The starting design is a nanobody that sits across a helix and a neighbouring strand of a gelsolin-like domain-containing protein from a Candidatus Lokiarchaeota archaeon. All structures here are models, and the effects on binding are predicted from them, not measured.

The target sequence is: MSMLEKQFLLFKIEEENEDFVEIEVEDGPIHMLLDKFFIFIIVDPEEKKIWIWHGENASIRKKFIAAQKAPEIRDNYGVDFKITAIDEGSEPSEFKKLVGL

The starting nanobody, numbered sequentially along its chain, is: QVQLQESGGGLVQPGGSLRLSCAASGGTFSTLLMSWVRQAPGEGREWVSSIDGSSGETFYADSVKGRFTIARDNVKNTLYLLMDSLKSDDTAVYYCAKVDRGPRHELESHWGQGTQVTVSS

On the helix, target F64 is surrounded by the binder's L33 and S35 from CDR1 and V37 and W47 from the framework. CDR2 covers target I60 with S50, D52 and F59, and V99 of CDR3 rests on target A67. Further along CDR3, H105 and L107 make backbone hydrogen bonds to A85 and I83 of the target strand, while binder R101 forms a salt bridge with target D87.

With L107->V, affinity for the target is predicted to increase a great deal. The leucine lies against target A67 and I83. Valine keeps the backbone bond to I83 but packs along the strand, on target T84 and A85. A side chain branched at the beta carbon favors an extended backbone, which may suit this pairing. The rest of the binder shifts too: A97 and V99 reach target F64 and S109 hydrogen-bonds to target Q68, while L32 leaves target H54, F59 leaves target R61, and D52 loses its salt bridge to target K63. This mutant becomes the reference.

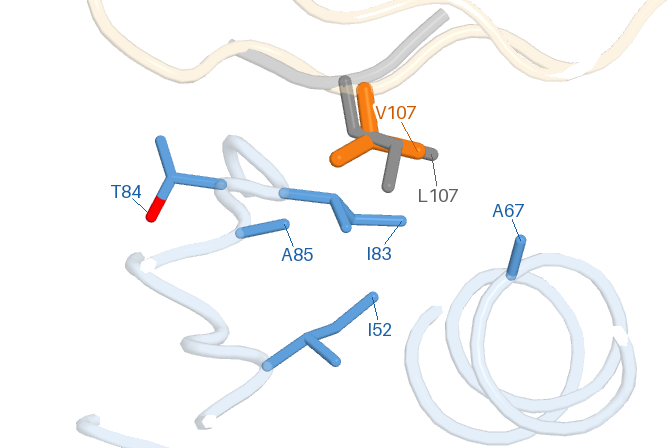
L107->V beside target A67, I83, T84 and A85, with the old side chain in gray, the new one in orange and target residues in blue. In every panel, a dashed line is a polar contact in that particular model; some don't hold up in repeat predictions, and the text doesn't count them.

The binder is next changed by V99->D, and the prediction is severe impairment. In the reference this CDR3 valine touches target F64 and A67; the mutant cannot be placed reliably on the target. Burying a carboxylate against those nonpolar groups would likely cost its hydration and offer nothing in return. V99 stays.

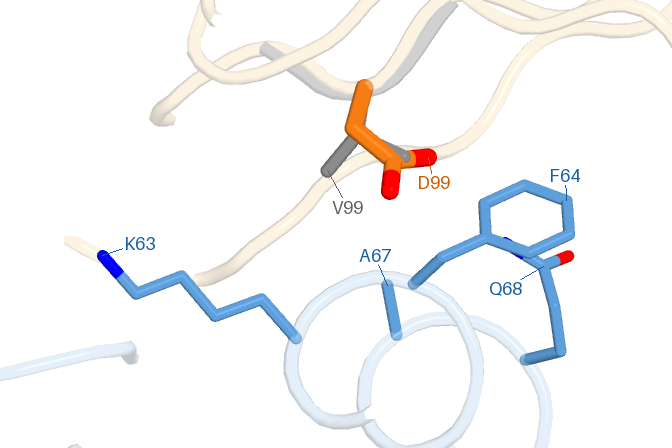
V99->D laid onto the reference pose, with target K63, F64, A67 and Q68.

The L33->V mutant is expected to bind about as strongly as the reference. Leucine here in CDR1 spans target I60, K63 and F64, whereas the shorter valine reaches only F64, and binder D52 picks up contact with I60. Perhaps that compensates, or perhaps F64 is the contact that counts at this position. The reference keeps its leucine.

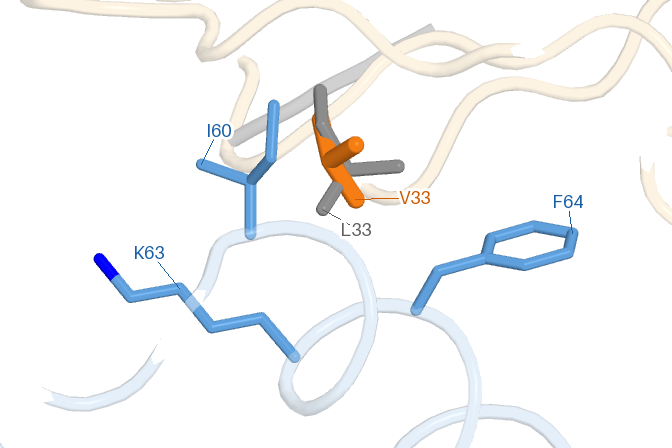
L33->V facing target I60, K63 and F64.

With H105->L + E108->D in CDR3, affinity is expected to fall sharply. H105 lies on target T84 and I86 and bonds to the backbone of A85, while E108 has no persistent partner on the target. The mutant gives no dependable pose, so the contacts cannot say which substitution does the damage. The pair is dropped.

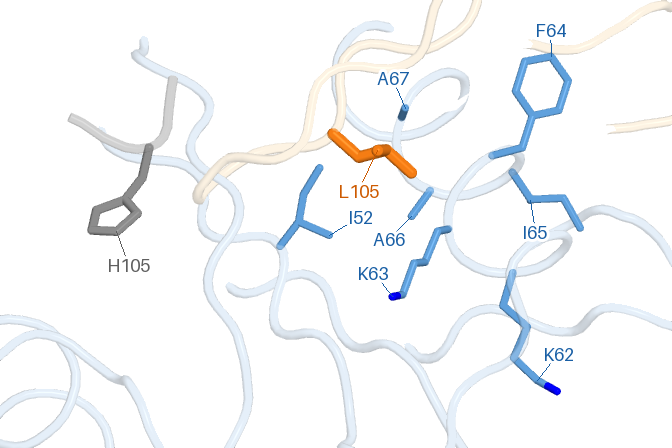
H105->L laid onto the reference pose, with target I52 and the stretch from K62 to A67.

Changing the binder by R101->Y + S109->F brings a predicted impairment. Tyrosine still touches target A85 and finds a hydrogen bond to target H54, but gives up the arginine's salt bridge to D87 and its bond to the A85 backbone. Phenylalanine trades the serine's hydrogen bond to target Q68 for packing on F64, A67 and Q68. Meanwhile binder V99 comes off target F64, and binder H105 stops packing on target T84 and I86. The new contacts apparently fail to repay the losses, though the blame cannot be divided, and neither substitution is kept.

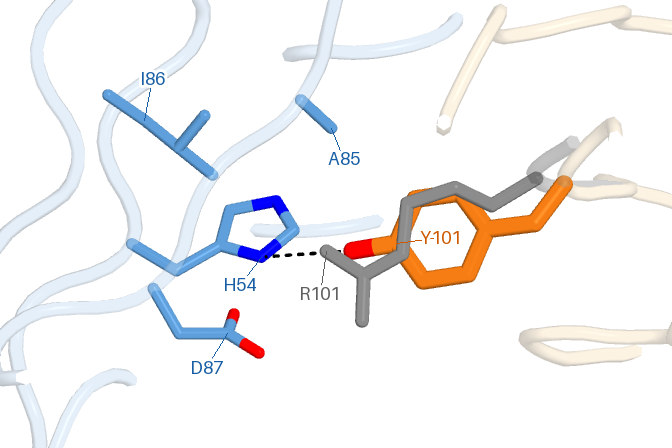
R101->Y among target H54, A85, I86 and D87.

The R101->Y + H105->W mutant is predicted to bind far less strongly. Both original residues hold the target strand, the arginine at A85 and D87 and the histidine from T84 to I86. With large aromatics in their places, no convincing complex emerges. Lost charge pairing and crowding are both plausible causes, and the reference is unchanged.

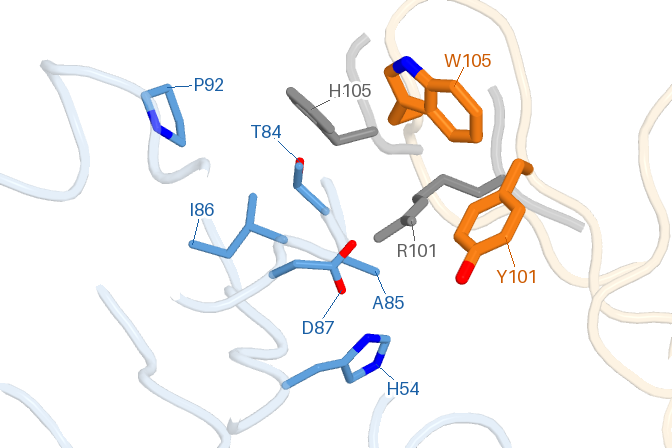
R101->Y + H105->W with target H54, T84 to D87, and P92.

In the event of S109->D, computed affinity decreases steeply. The serine, late in CDR3, hydrogen-bonds to target Q68. Aspartate could in principle accept a bond from glutamine, but the mutant has no settled binding mode; a charge this close to the helix's nonpolar face may be too costly to desolvate. It is not carried forward.

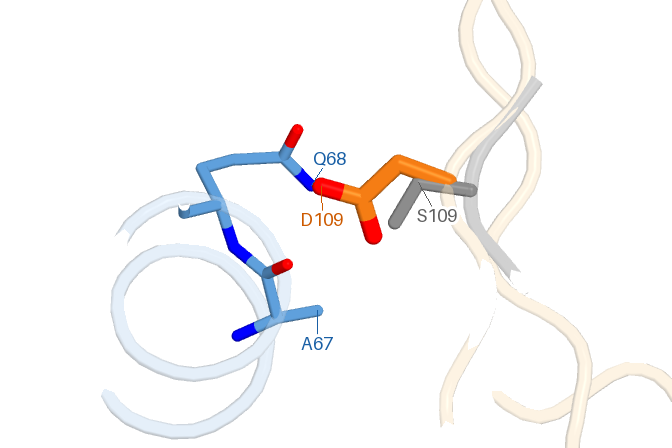
S109->D laid onto the reference pose, near target A67 and Q68.

The binder is changed by S35->L, and what follows is a large loss in computed binding. This small CDR1 residue sits directly against target F64. Leucine is chemically a good partner for a phenyl ring, yet the mutant's position on the target becomes uncertain. It likely fills space that the ring itself needs, and the serine is retained.

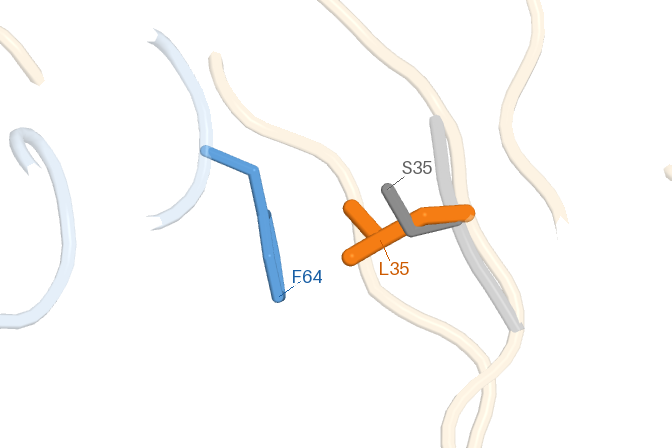
S35->L laid onto the reference pose, next to target F64.

The L33->Y mutant is predicted to bind much more weakly. L33 fits among target I60, K63 and F64, and with tyrosine there is no trustworthy pose to inspect. Since valine is tolerated, the site seems to accept a smaller aliphatic group more readily than a long, rigid ring with a polar tip. Leucine remains.

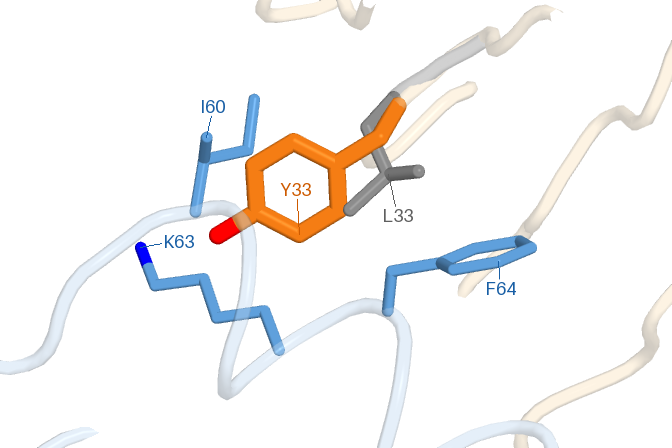
L33->Y laid onto the reference pose, with target I60, K63 and F64.

With R101->F alone, affinity is expected to drop a long way. Phenylalanine can supply neither the salt bridge to target D87 nor the side-chain hydrogen bond to the backbone of target A85, and the mutant does not dock convincingly. This suggests that the arginine's polar head matters beyond its packing on A85. R101 is kept.

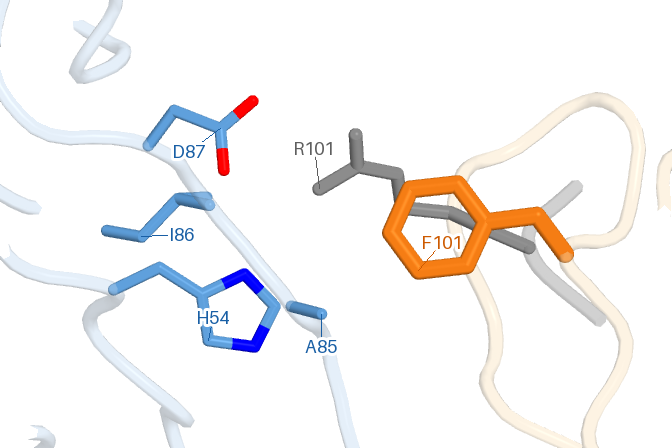
R101->F among target H54, A85, I86 and D87.

Changing the binder by V107->A heavily impairs modelled binding. Alanine could still make the backbone bond to target I83, but it lacks the methyl groups with which valine covers target T84 and A85, and it is a poorer strand former. Either could explain why no well-defined complex results. Valine stays.

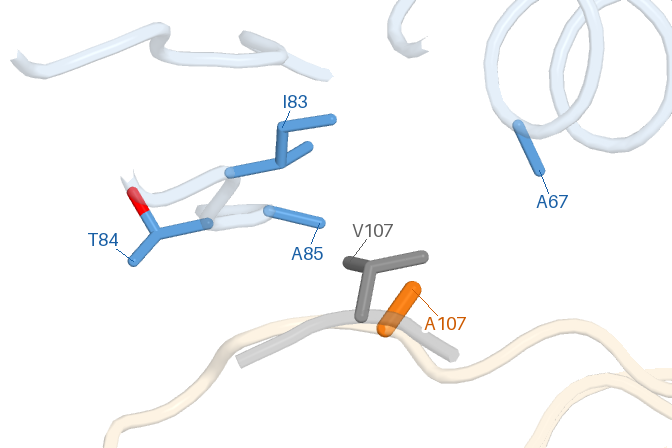
V107->A laid onto the reference pose, with target A67, I83, T84 and A85.

The S30->R + H105->L mutant is predicted to bind more strongly. Position 30 in CDR1 makes no lasting target contact as serine or as arginine. L105 preserves the histidine's backbone bond to target A85 and its packing on T84 but lets go of I86, and binder V107 slips off target T84. These contacts do not explain the gain, and neither substitution can be credited alone. Both enter the reference. Leucine is evidently acceptable at 105 in this setting, which casts some suspicion on E108->D in the earlier pair.

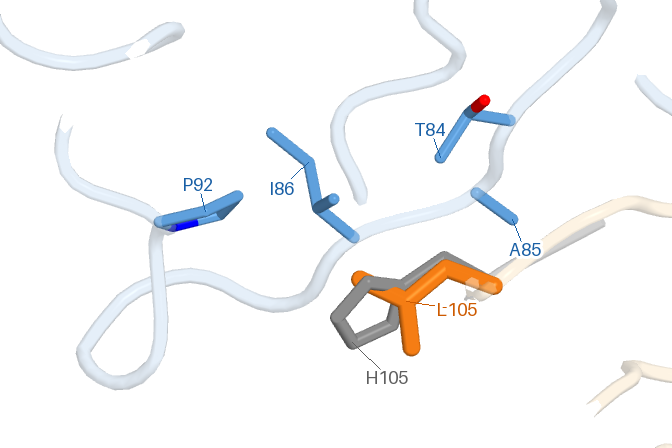
H105->L beside target T84, A85, I86 and P92.

In the event of V107->E, affinity is expected to decrease greatly. The valine now lies on target A85, with its backbone bonded to target I83. Glutamate would bring a charge into this largely nonpolar spot and remove the beta branch, a likely reason that the mutant finds no reliable seat. The reference stands.

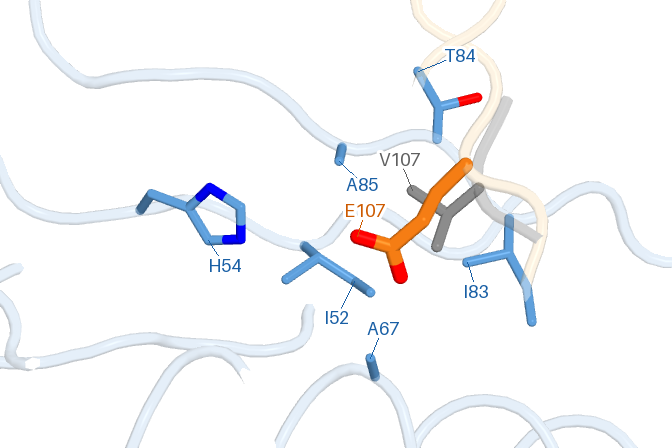
V107->E with target I52, H54, A67 and I83 to A85.

The binder is changed by E106->R, and the predicted consequence is a major impairment. This CDR3 glutamate only grazes target I83 and T84, and the mutant yields no clear pose, so direct contacts offer little explanation. Target K82 is nearby, and reversing the charge might turn a longer-range attraction into repulsion, but that is conjecture. E106 is retained.

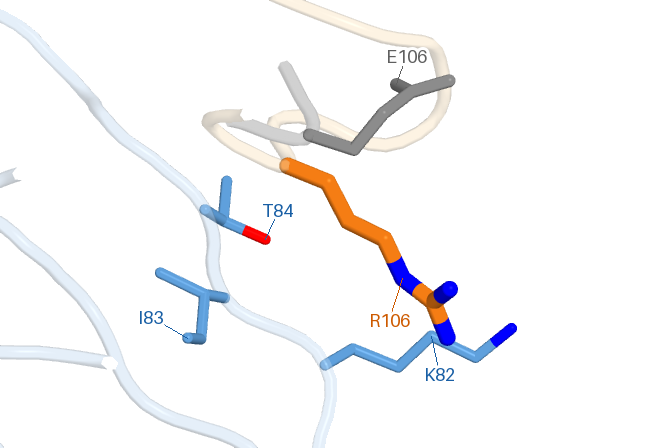
E106->R laid onto the reference pose, near target K82, I83 and T84.

The S109->L mutant is expected to bind more tightly. Leucine packs against target Q68 where serine made a hydrogen bond to it. Binder W111 also loses a hydrogen bond to Q68, while binder V107 regains target T84. Taken with the aspartate result, this suggests that nonpolar cover over the glutamine is worth more here than polar bonds, which have to compete with water. The mutant becomes the reference.

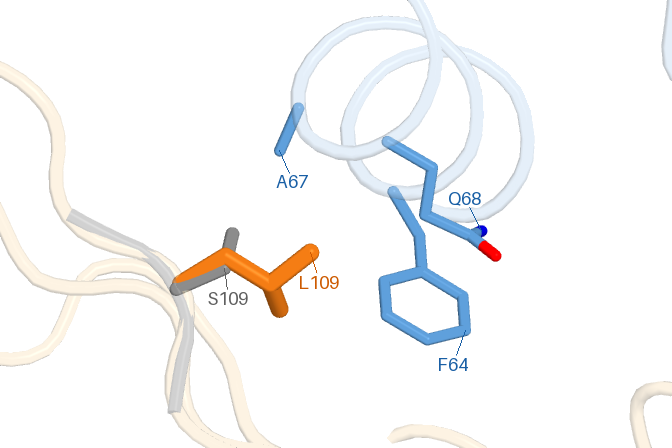
S109->L facing target F64, A67 and Q68.

With S50->F, affinity is predicted to decrease. The CDR2 serine touches only target I60, whereas phenylalanine spreads over I60, R61 and F64. In the binder's framework, however, W47 loses its packing on target F64 and W111 its packing on target Q68. The added ring appears to displace better contacts than it makes, and S50 stays.

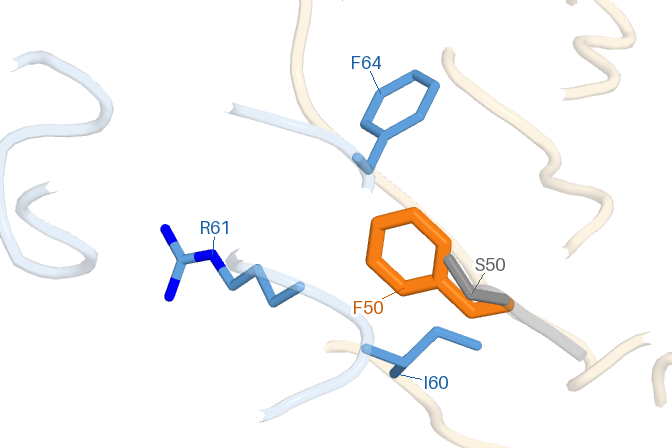
S50->F against target I60, R61 and F64.

Changing the binder by V107->F weakens predicted binding. The backbone bond to target I83 survives, and the ring reaches between strand and helix to touch target I52, A67, P71 and I83 as well as A85, leaving T84 behind. This resembles the original leucine, which also lay on A67 and I83. Reaching further seems less useful than a compact fit along the strand, and the reference keeps valine.

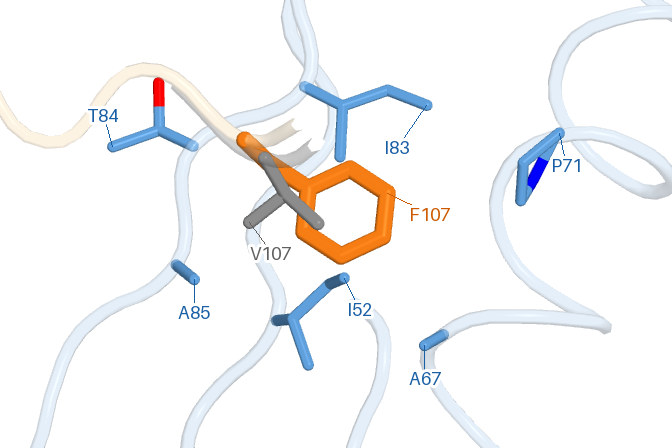
V107->F among target I52, A67, P71 and I83 to A85.

The L105->P mutant is predicted to bind far more weakly. L105 rests on target T84 and pairs its backbone with that of target A85, as histidine did before it. Proline has no amide hydrogen to donate and restricts the chain's geometry, so it likely disrupts that pairing, although the mutant's placement is too uncertain to show it. Leucine is kept.

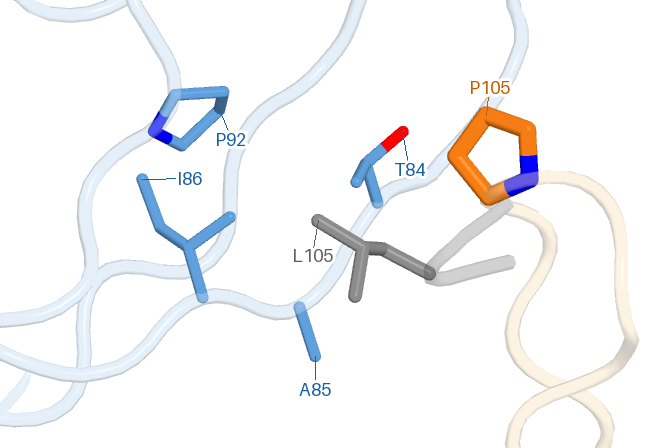
L105->P beside target T84, A85, I86 and P92.

With V107->I, affinity is expected to stay about where it is. Isoleucine holds the backbone bond to target I83 and the packing on A85, though not the contact with T84. It is the only alternative tried here that shares valine's nonpolar, beta-branched shape, which supports the idea that this shape is what matters. The reference does not change.

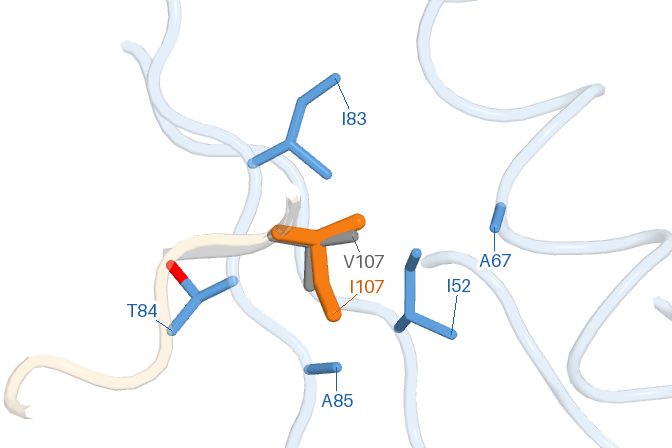
V107->I with target I52, A67, I83, T84 and A85.

The best design is therefore the one carrying S30->R + H105->L + L107->V + S109->L. It is predicted to bind far better than the starting nanobody, and its interface is modelled with confidence.

Its sequence is: QVQLQESGGGLVQPGGSLRLSCAASGGTFRTLLMSWVRQAPGEGREWVSSIDGSSGETFYADSVKGRFTIARDNVKNTLYLLMDSLKSDDTAVYYCAKVDRGPRLEVELHWGQGTQVTVSS

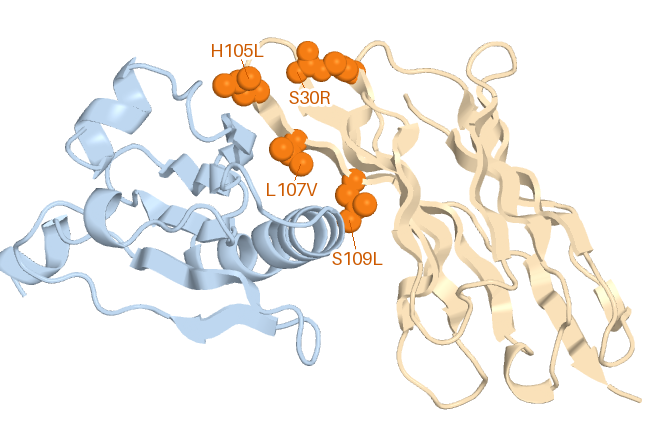
The whole final complex, with the target in pale blue, the binder in pale orange and the side chains that differ from the start as orange spheres.

The predictions favor a binder that encloses F64 on the target helix while pairing CDR3 with the target strand. Binder L33, S35, V37, W47, A97, V99 and W111 surround F64, and this mostly nonpolar lining needs to leave room for the ring. That means small residues at 35 and at nearby 50, a modest aliphatic one at 33, and a nonpolar one at 99. At 109, leucine lying on target Q68 is preferred to a hydrogen-bonding serine.

Along the strand, the models favor intact backbone bonds from binder 105 and 107 to target A85 and I83, valine or isoleucine at 107, and arginine at 101 to meet target D87. Leucine serves at 105, though its benefit is seen only together with binder R30. The things to avoid in the binder are acidic residues at 99, 107 and 109, charge reversal at 106, proline at 105, an aromatic in place of R101, and alanine at 107. Extra bulk at 33, 35 and 50, or a leucine or phenylalanine at 107, is also disfavored, even where the larger side chain touches more of the target.